Side-chain replacements in a nanobody designed against a Paenibacillus DUF4183 protein

The target is a DUF4183 domain-containing protein from Paenibacillus, and the sequence used may represent a single domain of it. The site consists mainly of strands and adjoining loops, with a short helical segment. All structures and binding outcomes described here are inferred by computation, not measured.

Target sequence: MLPTAARYFYMPETDLDLTESAAVAVSQFTNDEGDAVADFSTLGPNSFSNLYINGIIQPGNSYSVNPSELYFPPQSTTIYAGTPIVLETVQLTANVTV

Starting nanobody (VHH) sequence: QVQLVESGGGLVQAGGSLRLSCAASGSIFGIDSMGWYRQAPGKQRELVAAIYPGDYTTYADSVKGRFTISRDNAKNTVYLQMNSLKPGDTAVYYCNLTLKVGHFIDDYWGQGTQVTVSS

Residues are numbered sequentially along each chain, not by an antibody scheme. In the starting model, the binder's CDR3 lies along target Leu43 to Ser49, pairing backbone to backbone with Ser47 and Ser49, and also reaches target Gly60 and Tyr63. CDR1, CDR2 and several framework residues face target Ser64 to Pro74. Each candidate is made from, and compared with, the best design so far, called the baseline.

Once S33K+Y52R+I105L is introduced, binding is expected to fall far below that of the starting design. In the baseline, binder Tyr52 hydrogen-bonds to target Asn66 and Glu69 and rests against Tyr71, while binder Ile105 sits on target Leu43 and Ser47. Binder Ser33 is only marginally involved. The candidate cannot be placed reliably on the target, so loss of the tyrosine's contacts is only a possible cause.

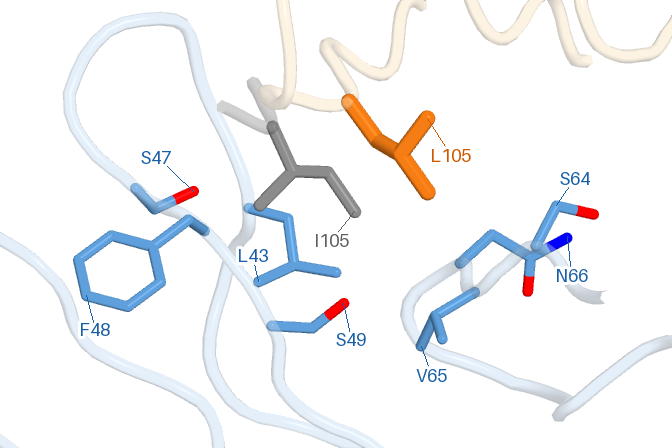
The I105L replacement is shown near target Leu43, Ser47 and Phe48, with the old side chain gray, the new one orange and target residues blue. Each close-up shows one of several predicted models, with close polar atoms joined by dashes; some don't hold up in repeat predictions, and the text doesn't count them.

For D32E+S33A+K100V, predicted binding is much lower. Binder Asp32 had hydrogen-bonded to target Ser64 and the Val65 backbone, and binder Lys100 to the backbone of target Gly60 and Tyr63. Glutamate moves the carboxylate outward, and valine has no side-chain donor. Either might disrupt these bonds, but no dependable complex emerges to show it.

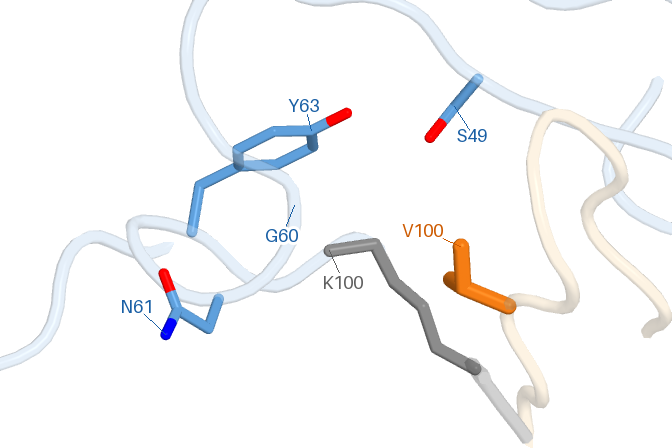
K100V is laid onto the baseline pose beside target Gly60, Asn61 and Tyr63.

If the binder receives K100G+I105N, it is predicted to bind much less strongly. Glycine removes the side chain that reached target Gly60 and Tyr63, and asparagine puts a polar amide where isoleucine met target Leu43. Both are plausible costs, although the candidate's position on the target is uncertain.

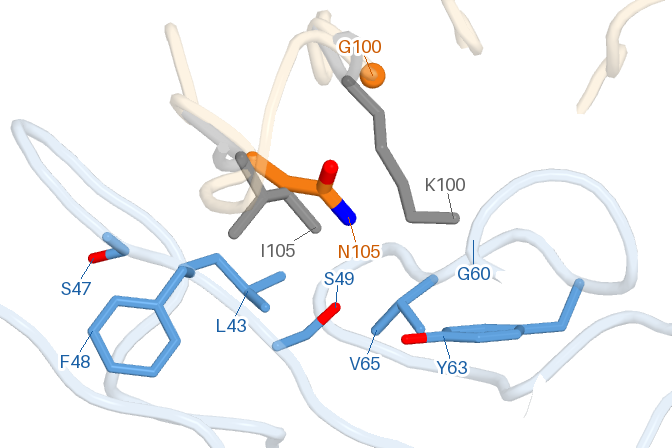
I105N and K100G are laid onto the baseline pose near target Leu43, Ser47, Gly60 and Tyr63.

The K100Y+I105V+D107M candidate is modelled as looser than the baseline. Binder Tyr100 gives up the lysine's bonds to target Gly60 and Tyr63 for bonds to Ser49 and the Val65 backbone. Binder Val105 keeps the backbone pairing with target Ser47, and binder Met107 spreads across target Leu43, Gly44 and Pro67. Meanwhile, binder Asp32 and Tyr52 lose contact with target Ser64. The new contacts apparently do not make up for the old ones.

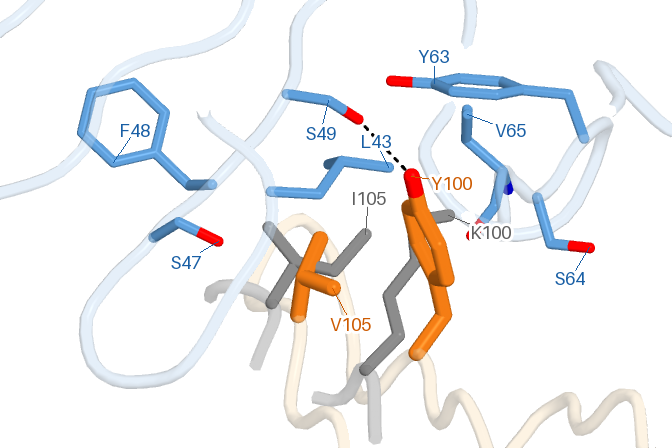
I105V and K100Y are shown with target Leu43, Ser47, Ser49, Ser64 and Val65.

With T98I in place, binding is expected to increase, and this candidate becomes the baseline. Binder Thr98 only grazed target Val65 to Pro67, whereas isoleucine packs against Asn66. It keeps threonine's branching but offers more nonpolar surface, which probably fills the space better. Binder Asp107 also gains a backbone hydrogen bond with target Leu43, while binder Asn96 loses its packing on target Pro67.

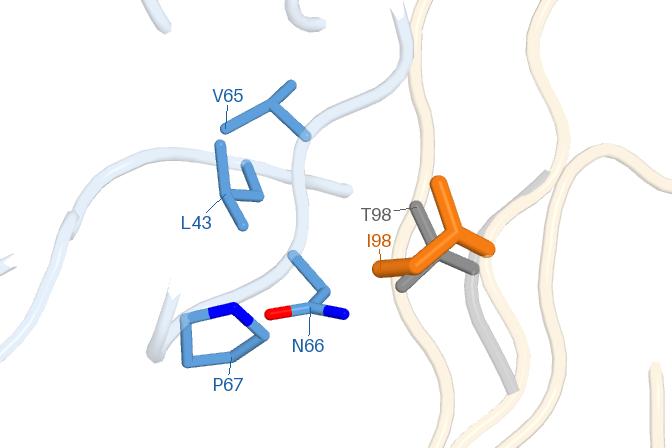
T98I is shown with target Leu43, Val65, Asn66 and Pro67.

For Y52L+F104M+D107M, computed binding is far lower. Binder Leu52 still touches target Tyr71 but cannot make the tyrosine's hydrogen bonds to Asn66 and Glu69. Binder Met104 gains packing on target Phe48, and binder Met107 on target Gly44 and Pro67. These additions seem insufficient to offset the lost polar contacts.

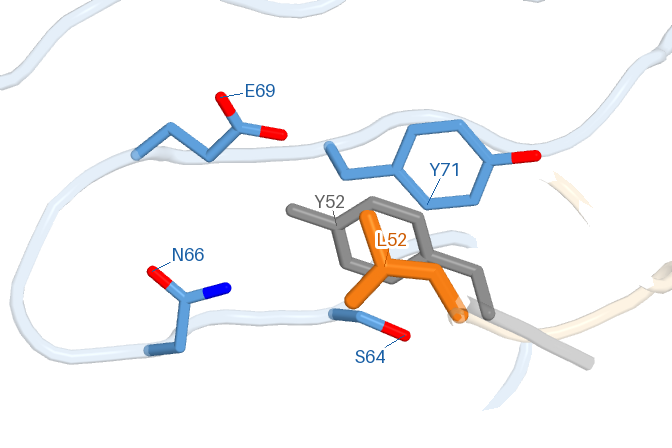
Y52L is shown with target Ser64, Asn66, Glu69 and Tyr71.

If D32G+Y52E is applied, the binder is predicted to hold the target much less strongly. No reliable bound arrangement is found. Glycine removes the side chain that bonded to target Ser64, and glutamate would bring a negative charge toward target Glu69, so lost hydrogen bonds and repulsion may both contribute.

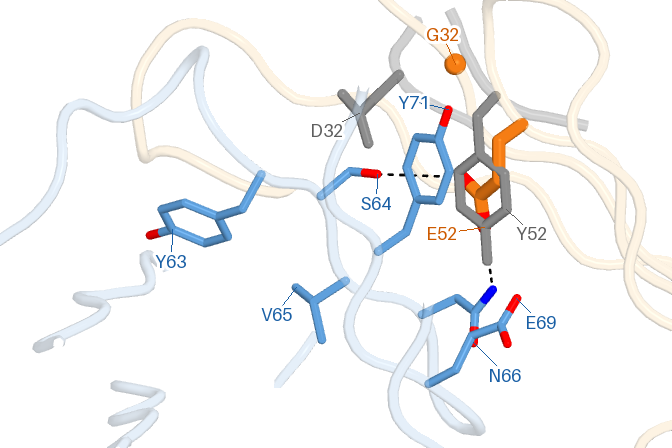
Y52E and D32G are shown with target Ser64, Asn66, Glu69 and Tyr71.

The D32N+Y56I+F104L candidate is predicted to be on par with the baseline and is not carried forward. Binder Asn32, close to aspartate in size, keeps the hydrogen bond to target Ser64 and adds one to the Val65 backbone, suggesting that a charge is not essential here. Binder Ile56 retains target Tyr71 but loses Pro74, and binder Leu104 remains peripheral.

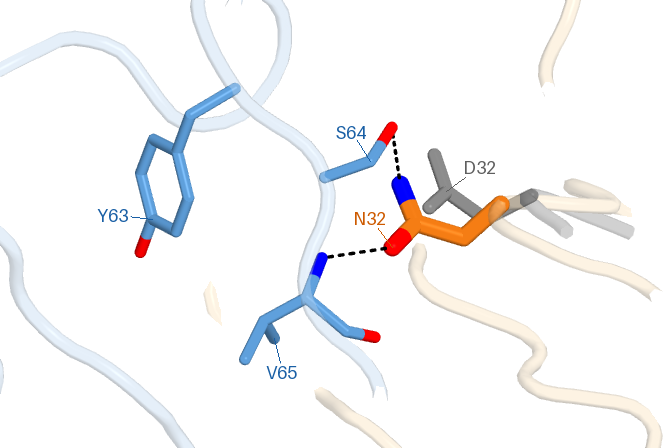
D32N is shown with target Tyr63, Ser64 and Val65.

Once H103A+F104R+D107H is introduced, binding is expected to increase, and all three replacements join the baseline. Binder Ala103 preserves the backbone hydrogen bond with target Ser49, which does not require a histidine ring. Binder Arg104, like the phenylalanine, merely brushes target Ser47 and Phe48. Binder His107 stays against target Leu43 but lacks the aspartate's backbone bond to it. These contacts do not explain the gain.

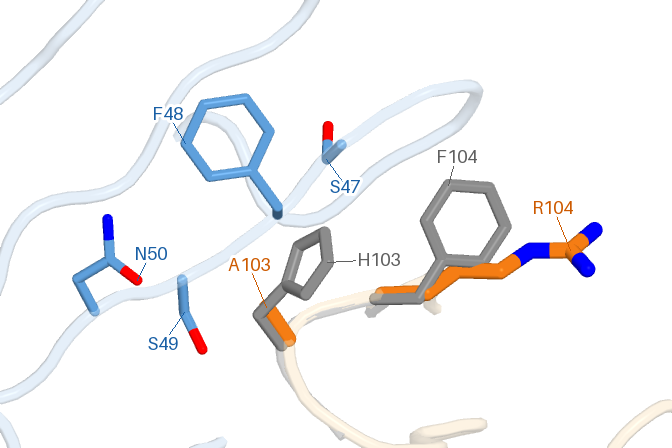
H103A and F104R are shown with target Ser47, Phe48, Ser49 and Asn50.

For D32S, predicted binding is much lower. Binder Asp32 had hydrogen-bonded to target Ser64, and this replacement alone leaves the complex poorly defined. Serine can also form hydrogen bonds, but it is shorter. Given the earlier tolerance of asparagine, the position probably needs a polar group at a particular distance from the backbone.

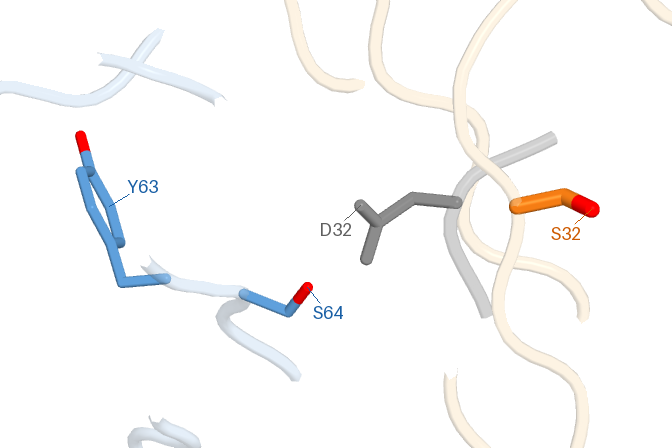
D32S is shown with target Tyr63 and Ser64.

If the binder receives Y56R+D106G, it is predicted to bind more strongly, and the pair is carried forward. Binder Arg56 keeps contact with target Pro74 but leaves Tyr71. Binder Gly106 gives up the aspartate's packing on target Pro45 and its backbone bond with Leu43. In exchange, binder His107 gains packing and a backbone hydrogen bond with target Gly44, and binder Tyr37 reaches target Pro67. Glycine may let CDR3 settle better, and a more positive binder may suit this acidic target, but neither replacement is tested alone.

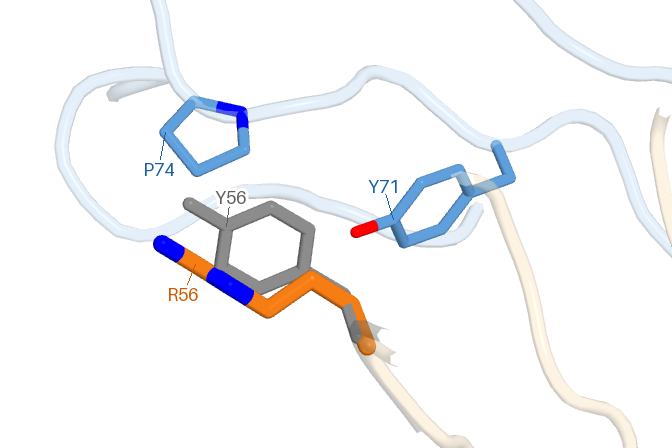
Y56R is shown with target Tyr71 and Pro74.

The R56Y+K100L+H107D candidate is computed to be far looser than the baseline. Its placement on the target is unresolved. Two replacements restore starting residues, removing the arginine beside target Pro74 and the histidine against target Leu43, Gly44 and Pro67. Leucine at binder position 100 cannot donate the lysine's hydrogen bonds to target Gly60 and Tyr63, which may account for part of the decline.

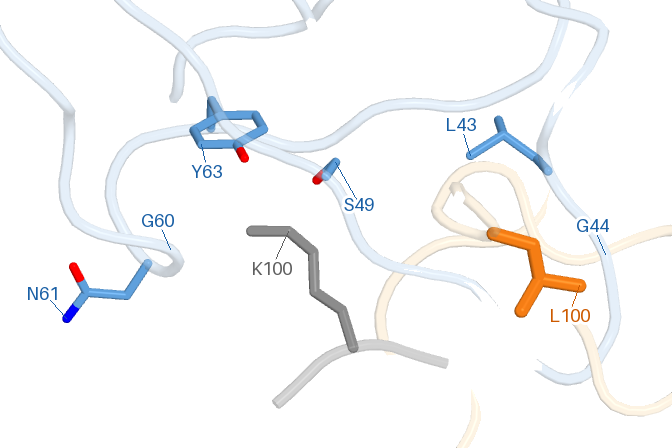
K100L is laid onto the baseline pose near target Ser49, Gly60, Asn61 and Tyr63.

With Y52R+I105H+H107L in place, binding is expected to decrease sharply. Binder Arg52 forms a salt bridge with target Glu69 but loses Asn66, and binder Leu47 and Thr58 both lose their hold on that glutamate. Binder His105 adds a hydrogen bond to target Ser49, while binder Leu107 drops the bonds to target Leu43 and Gly44. A new charge pair appears to be a poor trade for the surrounding network.

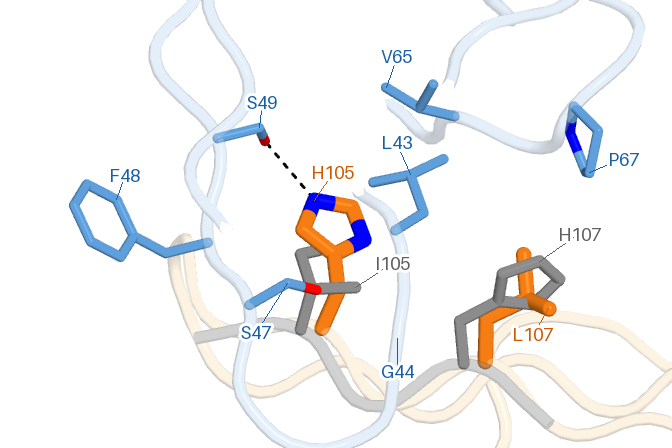
I105H and H107L are shown with target Leu43, Gly44, Ser47, Ser49 and Pro67.

For Y52M+A103L, modelled binding is much lower. Of the tyrosine's partners, binder Met52 retains only target Tyr71, just as leucine did. Binder Leu103 also loses the backbone bond with target Ser49. Hydrogen bonds thus disappear in both CDR2 and CDR3, probably outweighing new contacts from binder Pro53 to target Ser64 and Tyr71.

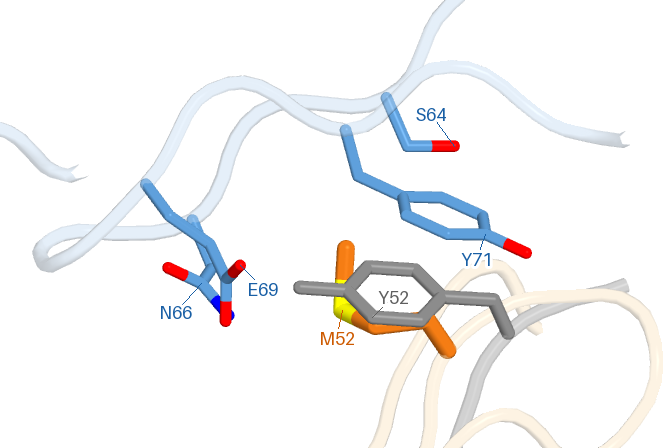
Y52M is shown with target Ser64, Asn66, Glu69 and Tyr71.

If P53N+R56I+T58D is applied, the binder is predicted to bind far less strongly. Binder Thr58 had hydrogen-bonded to target Glu69, which an aspartate would tend to repel. Binder Arg56 lay against target Pro74, and binder Pro53, though scarcely in contact, may help shape CDR2. Without a trustworthy complex, these explanations remain tentative.

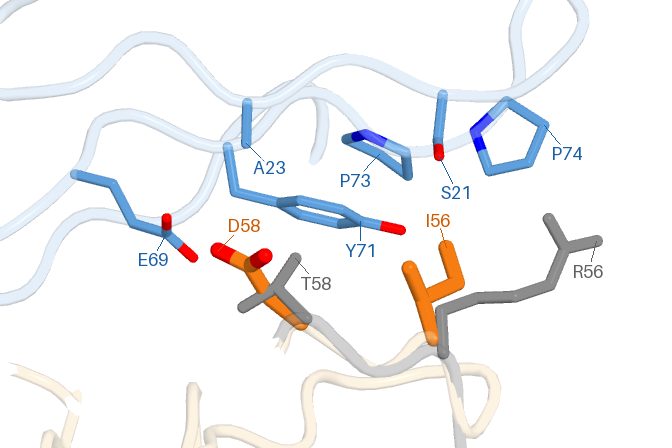
R56I and T58D are laid onto the baseline pose near target Glu69, Tyr71 and Pro74.

The P53S+R56W+I98A candidate is predicted to be much looser than the baseline. Binder Trp56 covers target Tyr71 and Pro74, but binder Ser53 and Ala98 make no persistent contact, and binder Tyr52 and Lys100 lose some packing. Removing the isoleucine from target Asn66 is a likely contributor, since introducing it alone was favorable.

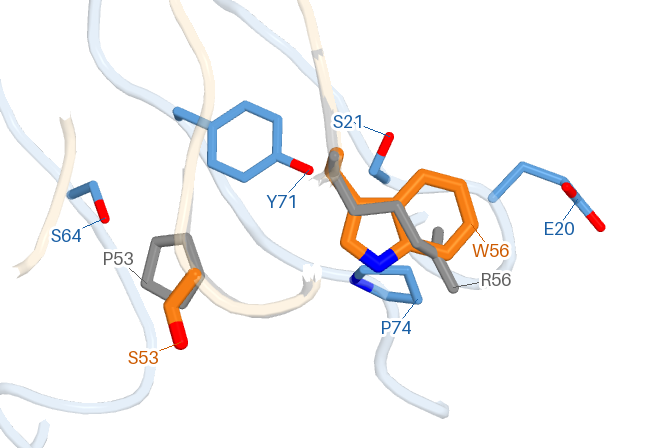
R56W and P53S are shown with target Ser64, Tyr71 and Pro74.

Once Y52I+T58Y+N96D is introduced, binding is expected to drop steeply. Isoleucine lacks the hydroxyl that binder Tyr52 presented to target Asn66 and Glu69, and a bulky ring replaces the small binder Thr58 beside the same glutamate. Binder Asp96 adds a charge near target Asn66 and Pro67. The model settles on no clear binding mode, and the effects cannot be separated.

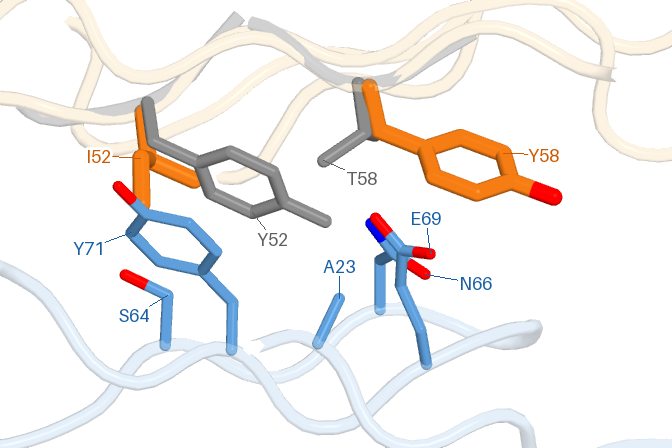
Y52I and T58Y are laid onto the baseline pose near target Asn66, Glu69 and Tyr71.

For D32N+Y52D+G106Y, predicted binding is far lower. The bound geometry is again uncertain. Because binder Asn32 was tolerated earlier, suspicion falls on the short, acidic binder Asp52 facing target Glu69, or on the tyrosine replacing a flexible glycine beside target Gly44 and Pro45.

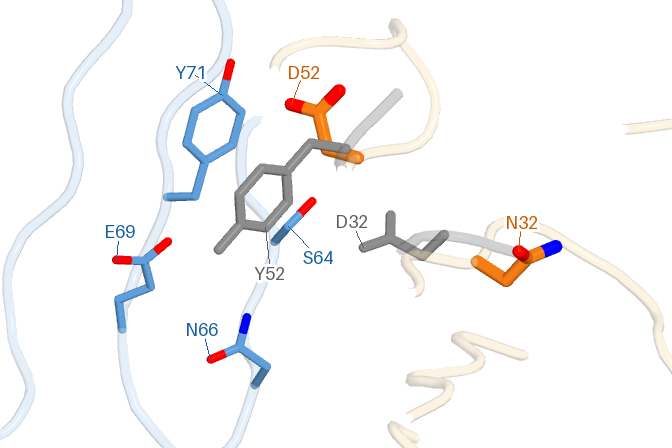
Y52D and D32N are shown with target Ser64, Asn66, Glu69 and Tyr71.

The best design overall carries Y56R+T98I+H103A+F104R+D106G+D107H. It is predicted to bind far better than the starting nanobody, and its interface is modelled with confidence.

Final sequence: QVQLVESGGGLVQAGGSLRLSCAASGSIFGIDSMGWYRQAPGKQRELVAAIYPGDRTTYADSVKGRFTISRDNAKNTVYLQMNSLKPGDTAVYYCNLILKVGARIGHYWGQGTQVTVSS

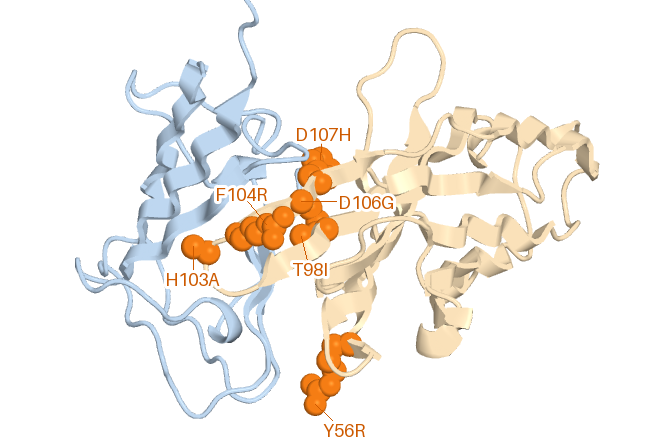
The final complex is shown with the target pale blue, the binder pale orange and the side chains that differ from the start as orange spheres.

The predictions favor a binder that meets target Ser64, Asn66 and Glu69 with well-placed hydrogen bonds. These come from aspartate, or possibly asparagine, at binder position 32, tyrosines at 37 and 52, and threonine at 58. Binder Ile98 adds packing against target Asn66, framework Leu47 and Trp109 cover target Pro67 to Glu69, and binder Lys100 supplies a long donor to the backbone of target Gly60 and Tyr63. Every candidate that replaces binder Tyr52 or Lys100 fares worse, although neither is changed alone.

Along target Leu43 to Ser49, the predictions favor backbone pairing through binder positions 103, 105 and 107, with a hydrophobic isoleucine at 105. Binder Ala103, Arg104 and His107 are favored as a group, as are Arg56 and Gly106. The models argue against shortening binder residue 32 or 98, placing acidic side chains opposite target Glu69, and trading established hydrogen bonds for extra hydrophobic contact.